Researcher: The target is a flavin reductase from Propionibacteriaceae, possibly one domain of it: MTIHDEHPFATPEPDRDPLRRLRGRLAAPVTVWTTGSGAGREGWTVSSMLIADGAAPGASGRPAEVLGLLDEESELVDALRRTGTVSVNLLPAGQEPLAEAFARTMPAPGGPFRMGEWRDTEWGPRLAGVPWLGARVIGEPTYAGWALLVRAAIEQLDVAGAEPAIHLRGQYLDPSVLSKP

The starting binder is an antibody Fv: VH: QVHLVQSGSELKKPGASVKVSCKASGYTFTWGSIKWVRQAPGQGLEWMGWIEIGPGMPAYAQGFTGRFVFSLDTSVDTAFLEISSLKTEDTGIYYCATKGTVERGGKSYYTSGLTVWGRGTLVTVSS VL: QSVLTQPPSASGTPGQSVNISCSGSSSNIGVNNVYWYQQLPGTAPKLLIYRDNERPSGVPDRFSGSKSDTSASLAISGLRSEDEADYYCATRDSILKARLFGGGTKLTVL

Folding the sequences together gives this model.
Amino acid sequence: MTIHDEHPFATPEPDRDPLRRLRGRLAAPVTVWTTGSGAGREGWTVSSMLIADGAAPGASGRPAEVLGLLDEESELVDALRRTGTVSVNLLPAGQEPLAEAFARTMPAPGGPFRMGEWRDTEWGPRLAGVPWLGARVIGEPTYAGWALLVRAAIEQLDVAGAEPAIHLRGQYLDPSVLSKP
Amino acid sequence: QVHLVQSGSELKKPGASVKVSCKASGYTFTWGSIKWVRQAPGQGLEWMGWIEIGPGMPAYAQGFTGRFVFSLDTSVDTAFLEISSLKTEDTGIYYCATKGTVERGGKSYYTSGLTVWGRGTLVTVSS
Amino acid sequence: QSVLTQPPSASGTPGQSVNISCSGSSSNIGVNNVYWYQQLPGTAPKLLIYRDNERPSGVPDRFSGSKSDTSASLAISGLRSEDEADYYCATRDSILKARLFGGGTKLTVL
């Protein structure tokens, strides 16, 4: 086995891969990217993503974008080729089973969408109670290393909800323990 | 319509090399991967690995990391499997395949299933 | 032996129903979609079932797939002589990070 895209929360190989060790030291968001509706829903846990500033949703000018590194072999990428839209759901601490289910590292009887409360949107299923954005895919994905880089223009967002978790060195961290104003 | 057209049967002696081609035709073949699958005589399907179309980067399943080389020539939309130092146990049918679409209710859906297969290339290695 | 375990053979008479099992684990069938392939004699495999239980257009509705826990099953009702083929289950394994095929089941229609 020479290569596969690393799952965002996969156990690193022991001490012999410095790139994996370095990535583990890079604090990462815990998100679930979703698309489709009803029986055609797909979703996958994504930790390699960025938000690029731009014009507010609905305003003229270059839109804000979300960028993510997706596994070419994921069913999320297959579904996005048809739908062209995506929801991004930021998971709080305490949602590790949900994150693991969408990462396909923990079984979810009946599928991972049976975990949590989901509502269909025109961008894909939205998880209740968490910060979220809906976006429209721009162009074709391009390769970045072994991953597909997907860019999407942000069309709607909601920052309300539980404080998102951070993934670092294989652990979920709850930043709500930090001081608040 | 996407088709994968494979090169014809090969008869080789142990120690020789063989290069099997898999030409994509029809639909635009812009990104994704070509999968390679082996079937020894009377045996089941065996996953060999794949090659990513964009960067031309191969990935090999365990057991296929030595004498087996996947490559691409994107100018003619063709993937290749080269087997060096052939052994008699390399005898079998070698398929290329890729993900594609399924039709359901008048709509096309991409799937991780291998919907497009070449017809296979028989490689026979005997003295 | 294959990580996905199928019986090596199955048989039935025309008009009967048969089931072909595929046993896996929590790292493959338990977390990933299951696909079924039919291989008629002398031909390349053909996708028969995708996403555990969906049929592409052109696959008769007497073919059905199901999944429970870490096992999957292909059911063929109204068995016909043309169903005589090899059948393979397939899925992804999240630990091995690789595609898997079952060992295959030779279906004989008597």
């Amino acid at each position: 086995m020479t290569i596969h895209d690393e799952h965002p929360f996969a156990t690193p190989e022991p001490d012999r891969d410095p790139l994996r060790r370095l990535r583990g030291r890079l604090a990462a968001p815990v998100t679930v990217w979703t698309t489709g509706s009803g029986a055609g829903r797909e979703g996958w846990t994504v930790s390699s993503m960025l938000i690029a500033d731009g014009a507010a949703p609905g305003a003229s000018g270059r839109p804000a974008e979300v960028l993510g590194l997706l596994d070419e072999e994921s069913e999320l990428v297959d579904a996005l080729r048809r739908t062209g839209t995506v929801s991004v759901n930021l998971l709080p601490a305490g949602q590790e089973p949900l994150a693991e289910a969408f990462a396909r590292t923990m079984p979810a009887p009946g599928g991972p969408f049976r975990m949590g409360e989901w509502r269909d949107t025109e961008w894909g299923p939205r998880l209740a109670g968490v910060p979220w954005l809906g976006a429209r895919v721009i162009g074709e994905p391009t390769y970045a290393g072994w991953a597909l880089l997907v860019r999407a223009a942000i069309e709607q967002l909601d920052v309300a909800g539980a404080e998102p978790a951070i993934h670092l060195r294989g652990q979920y961290l709850d930043p709500s323990v930090l001081s608040k104003p | 319509q996407v088709h994968l057209v494979q090169s014809g049967s090969e008869l080789k002696k142990p120690g020789a090399s063989v290069k099997v081609s898999c030409k994509a035709s029809g639909y635009t073949f812009t990104w994704g991967s070509i999968k390679w699958v082996r079937q020894a005589p009377g045996q089941g399907l065996e996953w060999m690995g794949w090659i990513e179309i964009g960067p031309g980067m191969p990935a090999y399943a365990q057991g296929f990391t030595g004498r087996f080389v996947f490559s691409l020539d994107t100018s003619v939309d063709t993937a290749f499997l080269e087997i060096s130092s052939l052994k008699t146990e390399d005898t079998g049918i070698y398929y290329c395949a890729t993900k594609g679409t399924v039709e359901r209710g008048g709509k096309s859906y991409y799937t991780s299933g291998l919907t497009v297969w070449g017809r296979g290339t028989l490689v026979t290695v005997s003295s | 032996q294959s990580v996905l375990t199928q019986p090596p053979s199955a048989s039935g008479t025309p008009g009967q129903s048969v089931n072909i099992s595929c046993s896996g684990s929590s790292s493959n069938i338990g977390v990933n979609n299951v696909y079924w392939y039919q291989q008629l004699p002398g031909t390349a495999p053909k996708l028969l079932i995708y996403r555990d239980n969906e049929r592409p257009s052109g696959v008769p509705d007497r073919f059905s797939g199901s999944k429970s826990d870490t096992s999957a099953s292909l059911a063929i009702s109204g068995l016909r002589s043309e169903d005589e083929a090899d059948y393979y289950c397939a899925t992804r394994d999240s630990i091995l990070k690789a595609r898997l095929f079952g060992g295959g089941t030779k279906l004989t229609v008597l």

What is the site like?

Modeller: It centres on an acidic stretch, Asp71 to Asp78, flanked by aromatic Tyr143 and Trp146 and by the loop from Arg104 to Ala108. Binder residues carry HC or LC for heavy or light chain, unprefixed residues are the target's, and numbering runs sequentially along each chain. Every structure and binding outcome here is computed, and none is measured.

Researcher: What does LC Ser94Asp do? That CDR-L3 serine hydrogen-bonds to the backbone of Arg104.

Modeller: Computed binding goes down sharply, and the mutant has no reliable placement on the target. If the hydroxyl donates to a backbone carbonyl, aspartate could not replace it and would point a negative charge at that oxygen. Serine stays.

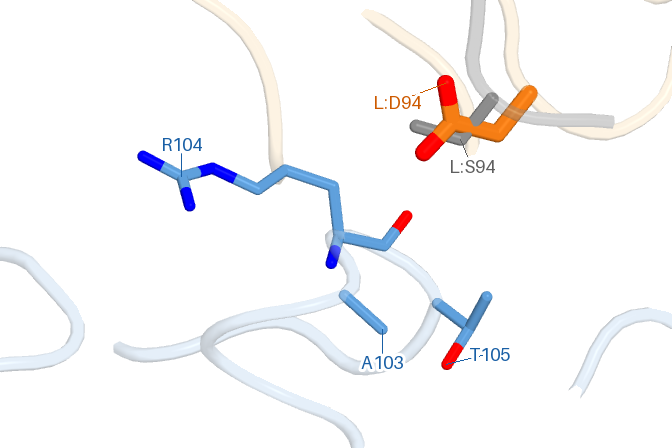
LC Ser94Asp overlaid on the earlier pose near Ala103, Arg104 and Thr105, with the old side chain gray, the new one orange and target residues blue. Throughout, dashed lines are the polar contacts of just the one model drawn; the description keeps to bonds found in a majority of the models.

Researcher: And LC Asn33Tyr, in CDR-L1, where the asparagine hydrogen-bonds to Glu75?

Modeller: It comes out ahead in the prediction and becomes the working design. The tyrosine hydrogen-bonds to Glu42 and lies against both Glu42 and Glu75. Its longer reach probably lets it keep a polar bond while adding ring contact.

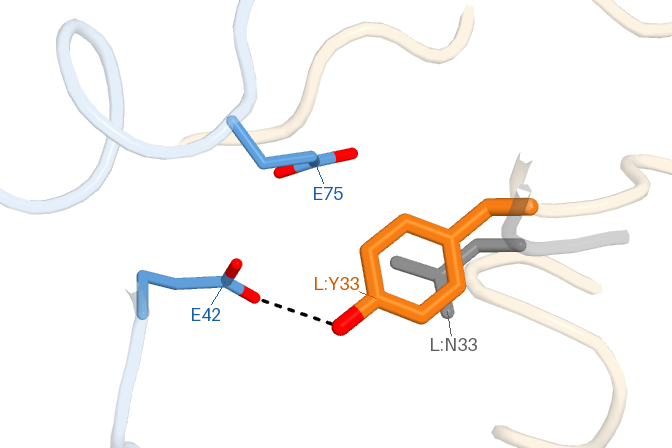
LC Asn33Tyr with Glu42 and Glu75.

Researcher: HC Ser33, in CDR-H1, hydrogen-bonds to Glu72. How does HC Ser33Asn fare?

Modeller: It underperforms the working design in silico and is dropped. The asparagine bonds to both Glu72 and Glu73, and HC Trp31 gains packing against Glu140, but HC Met57 leaves Trp146. Fitting a larger residue here may shift the neighbouring loops, costing more than the added bonds return.

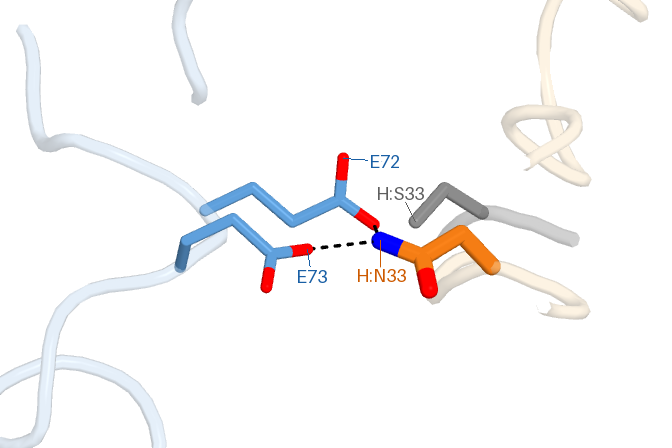
HC Ser33Asn with Glu72 and Glu73.

Researcher: What about HC Ser33Phe, replacing the same partner of Glu72?

Modeller: That mutant falls far behind in the prediction, with no convincing docked arrangement. The ring is bulky and cannot supply the hydrogen bond. Together, the two replacements suggest a tight space suited to a small polar residue, and serine remains.

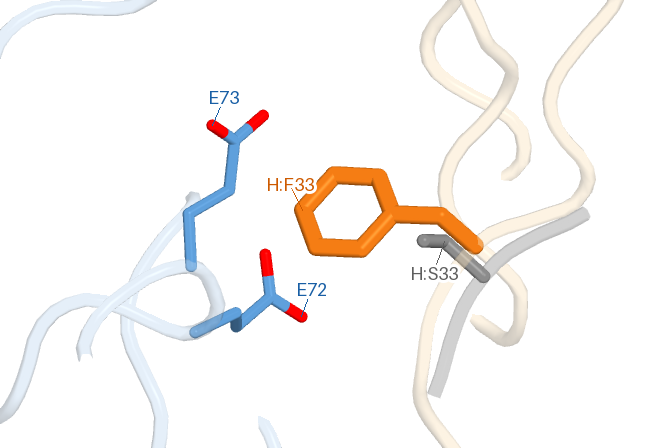
HC Ser33Phe with Glu72 and Glu73.

Researcher: In CDR-L3, LC Arg99 forms a salt bridge with Glu73. What follows from LC Arg99Asn?

Modeller: Computed binding goes down, so arginine is kept. Asparagine finds no lasting partner, and the bridge from LC Arg92 to Asp71 disappears too. This acidic loop seems to need a long, positive side chain here.

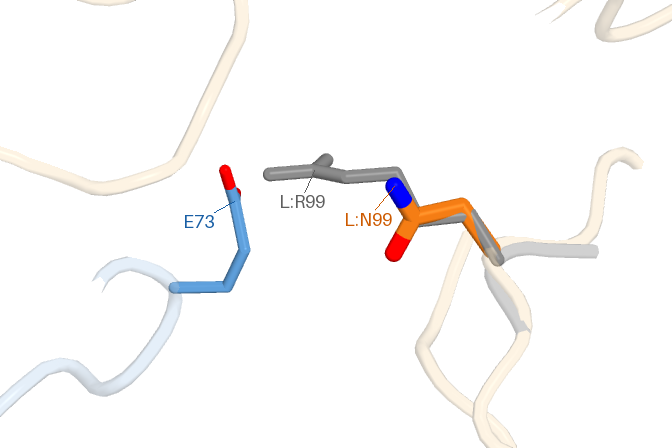
LC Arg99Asn with Glu73.

Researcher: And HC Thr111His, at a CDR-H3 threonine that hydrogen-bonds to Glu75?

Modeller: It underperforms badly in silico and is set aside. The modelled complex is too uncertain to read contacts from, but a histidine ring may not fit where the compact hydroxyl meets the carboxylate.

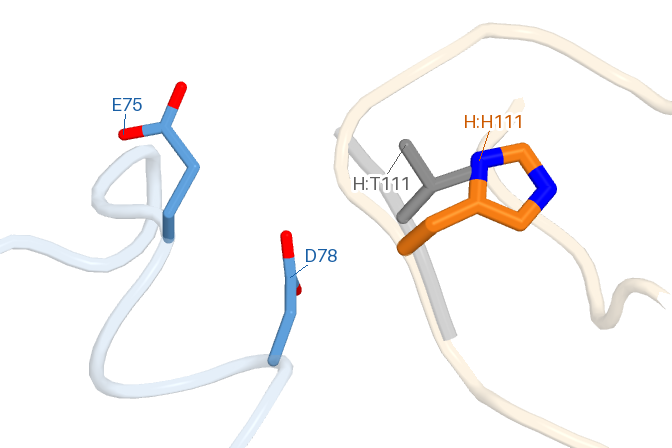
HC Thr111His with Glu75 and Asp78.

Researcher: Nearby, HC Tyr109 rests against Arg82. What happens with HC Tyr109Gln?

Modeller: Computed binding is about level, and the working design keeps tyrosine. Glutamine rests against Arg82 as well, so this contact apparently does not require an aromatic ring.

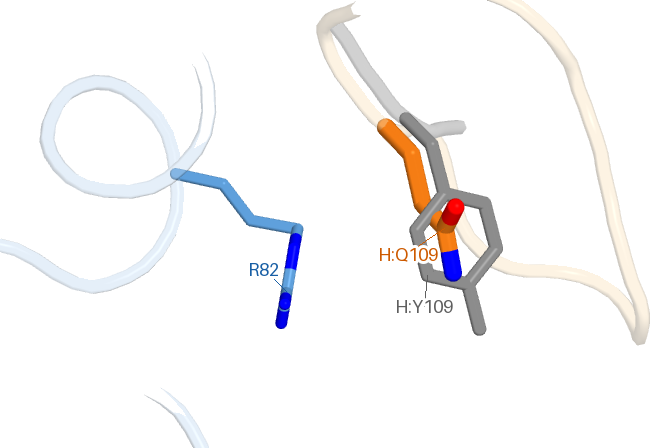
HC Tyr109Gln with Arg82.

Researcher: What about HC Ser112Pro? This CDR-H3 serine touches Glu75 and hydrogen-bonds to Asp78 and the Glu73 backbone, while its own backbone bonds to Glu75 and Asp78.

Modeller: The prediction puts it far behind, without a trustworthy binding position. Proline has neither a hydroxyl nor a backbone NH, so it probably dismantles that network, and it may also bend the loop. Serine is retained.

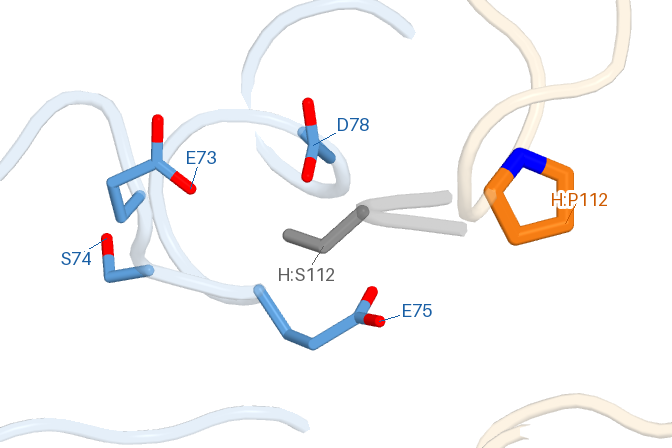
HC Ser112Pro overlaid on the earlier pose, with Glu73, Ser74, Glu75 and Asp78.

Researcher: HC Ile53, in CDR-H2, only grazes Tyr143. How does HC Ile53Trp compare?

Modeller: The two roughly tie in silico, and isoleucine stays. Tryptophan also just brushes Tyr143, suggesting that its extra bulk lies outside the interface.

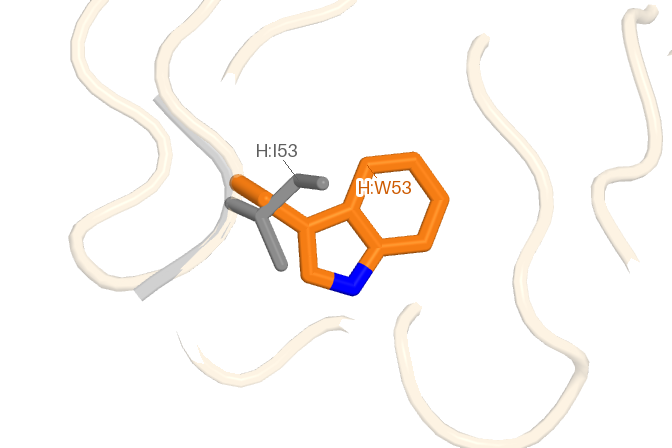
HC Ile53Trp, with no target residue close enough to draw.

Researcher: And LC Ala98Val, where the CDR-L3 alanine sits against Phe9?

Modeller: Computed binding hardly moves, and the change is not adopted. Valine makes no consistent contact with the target, so the touch on Phe9 probably contributes little.

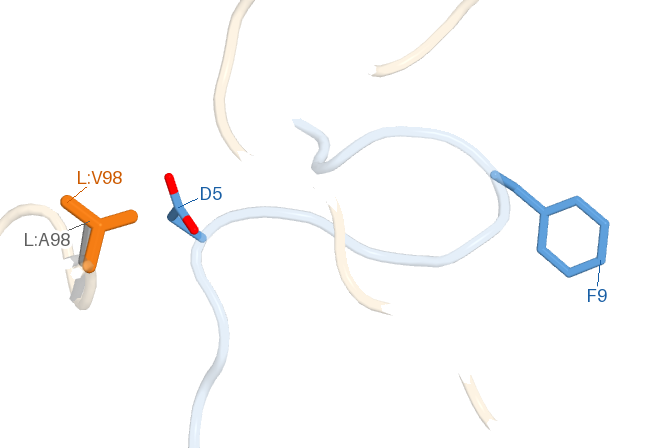
LC Ala98Val with Asp5 and Phe9.

Researcher: HC Trp31, in CDR-H1, nestles among Val77, Arg81, Pro141, Tyr143 and Leu148 and hydrogen-bonds to Glu140. What does HC Trp31Phe do?

Modeller: It comes out behind in the prediction, so tryptophan stays. Phenylalanine keeps most of the packing but loses Val77 and the Glu140 bond, and HC Ser33 lets go of Glu72. The pocket appears to suit both the breadth of the indole and its NH donor.

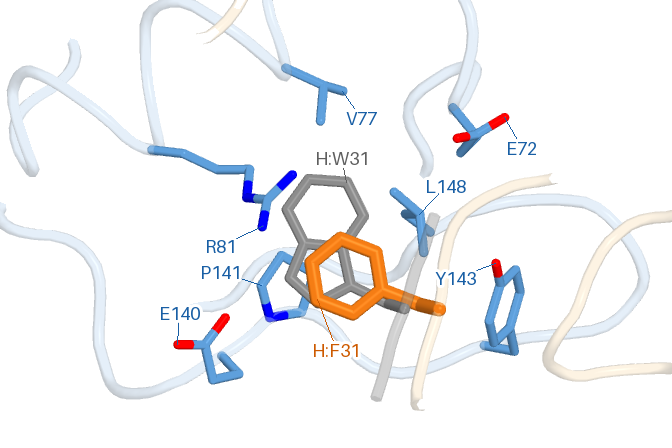
HC Trp31Phe with Val77, Arg81, Glu140, Pro141, Tyr143 and Leu148.

Researcher: What of LC Gly30Asp, at a CDR-L1 glycine that scarcely reaches Pro107?

Modeller: It runs about even with the working design in the prediction and is not carried forward. Aspartate does settle against Pro107, but a carboxylate beside a nonpolar ring presumably offers little.

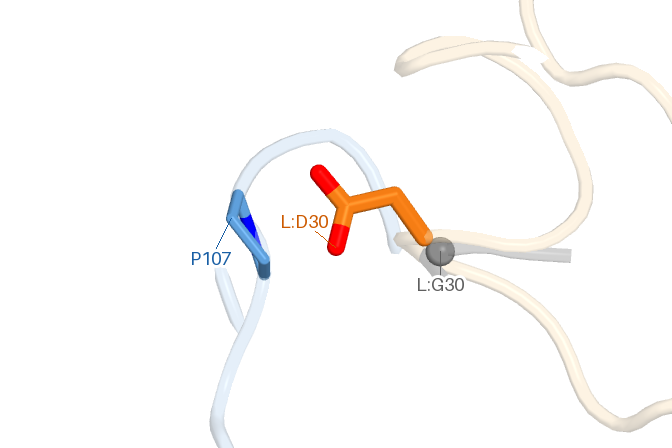
LC Gly30Asp with Pro107.

Researcher: HC Met57, in CDR-H2, lies against Trp146. How does HC Met57Arg fare?

Modeller: Computed binding goes up substantially, and the change joins LC Asn33Tyr in the working design. Arginine keeps the Trp146 contact, leans on Glu6 and hydrogen-bonds to the backbones of Asp5 and Glu6. HC Pro55 now meets Trp146 and HC Tyr60 meets His7, while HC Glu52 loses Trp146 and HC Ser112 loses its bond to the Glu73 backbone. Arginine's long stem plausibly stands in for methionine while its charged tip engages the acidic N-terminal segment.

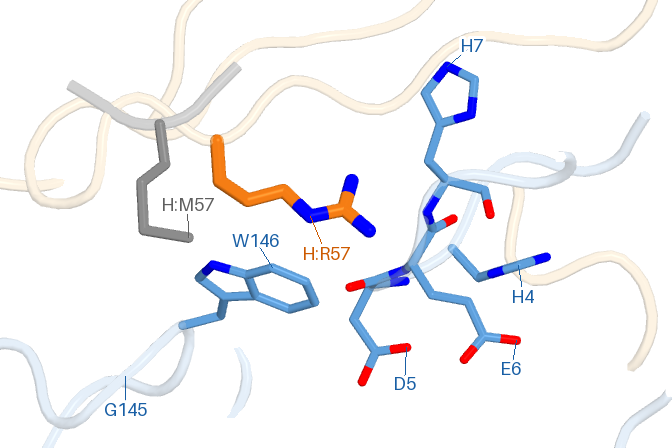
HC Met57Arg with His4, Asp5, Glu6, His7, Gly145 and Trp146.

Researcher: And HC Gly32Ala? The backbone of that CDR-H1 glycine hydrogen-bonds to Tyr143.

Modeller: It underperforms in silico by a wide margin, and glycine stays. Alanine loses that bond and only skims Glu72 and Tyr143. HC Ser112 regains its Glu73 backbone bond, but Glu72 loses its hydrogen bond to HC Ser33 and its salt bridges to HC Lys35 and HC Lys99. Even a methyl group seems enough to disturb this crowded spot.

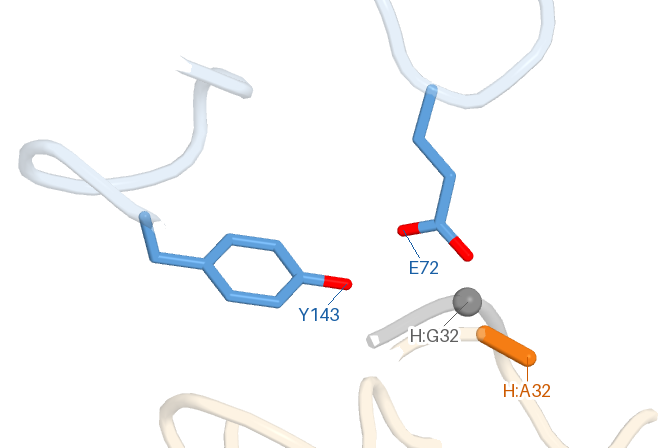
HC Gly32Ala with Glu72 and Tyr143.

Researcher: HC Glu52, in CDR-H2, contacts Tyr143 and sits near the similarly charged Glu72. What does HC Glu52Leu do?

Modeller: It outperforms the working design in silico and is kept. Leucine lies against both Tyr143 and Trp146, although HC Tyr60 leaves His7. Relief of charge repulsion and better nonpolar packing may both contribute, and this mutant cannot separate them.

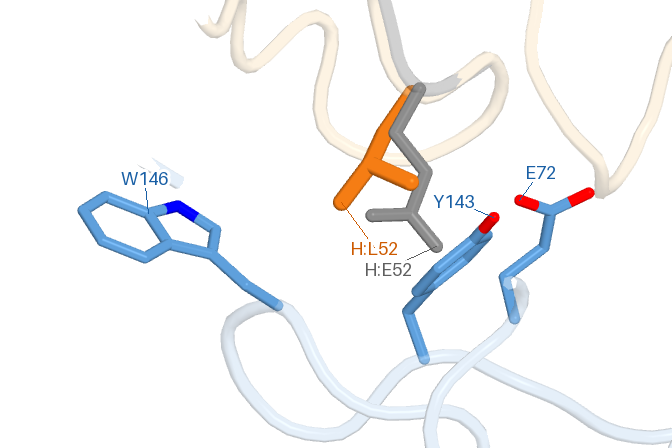
HC Glu52Leu with Glu72, Tyr143 and Trp146.

Researcher: Which design is best overall?

Modeller: The one combining LC Asn33Tyr, HC Met57Arg and HC Glu52Leu comes out far ahead of the start in the prediction, with a confidently modelled interface: VH: QVHLVQSGSELKKPGASVKVSCKASGYTFTWGSIKWVRQAPGQGLEWMGWILIGPGRPAYAQGFTGRFVFSLDTSVDTAFLEISSLKTEDTGIYYCATKGTVERGGKSYYTSGLTVWGRGTLVTVSS VL: QSVLTQPPSASGTPGQSVNISCSGSSSNIGVNYVYWYQQLPGTAPKLLIYRDNERPSGVPDRFSGSKSDTSASLAISGLRSEDEADYYCATRDSILKARLFGGGTKLTVL

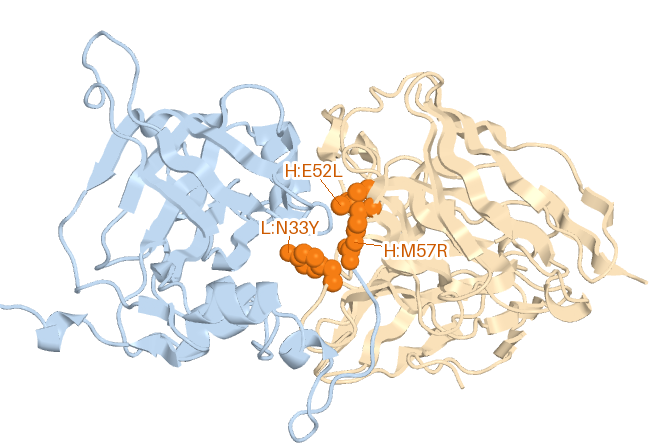
The whole final complex, with the target pale blue, the binder pale orange and the side chains that differ from the start as orange spheres.

Researcher: So what does this target want from a binder?

Modeller: The predictions favor positive charges and hydrogen-bond donors facing its acidic surface. HC Lys35, HC Lys99, LC Arg92 and LC Arg99 form salt bridges along the central stretch, LC Arg51 pairs with Glu42, and LC Tyr33 spans Glu42 and Glu75.

Around Tyr143 and Trp146, they favor an indole at HC Trp31, a nonpolar residue at HC Leu52 and a long, positive one at HC Arg57. That arginine keeps only its Trp146 contact in the final model, so its N-terminal bonds are an uncertain explanation for the gain.

They also favor keeping HC Gly32 bare and retaining compact hydroxyl residues at HC Ser33, HC Thr111, HC Ser112 and LC Ser94. HC Ile53, HC Tyr109, LC Gly30 and LC Ala98 tolerate the replacements tried, without benefit. For predicted binding, avoid crowding the small residues, removing donors or positive charge from the acidic stretch, and placing a carboxylate beside Glu72 or the Arg104 backbone.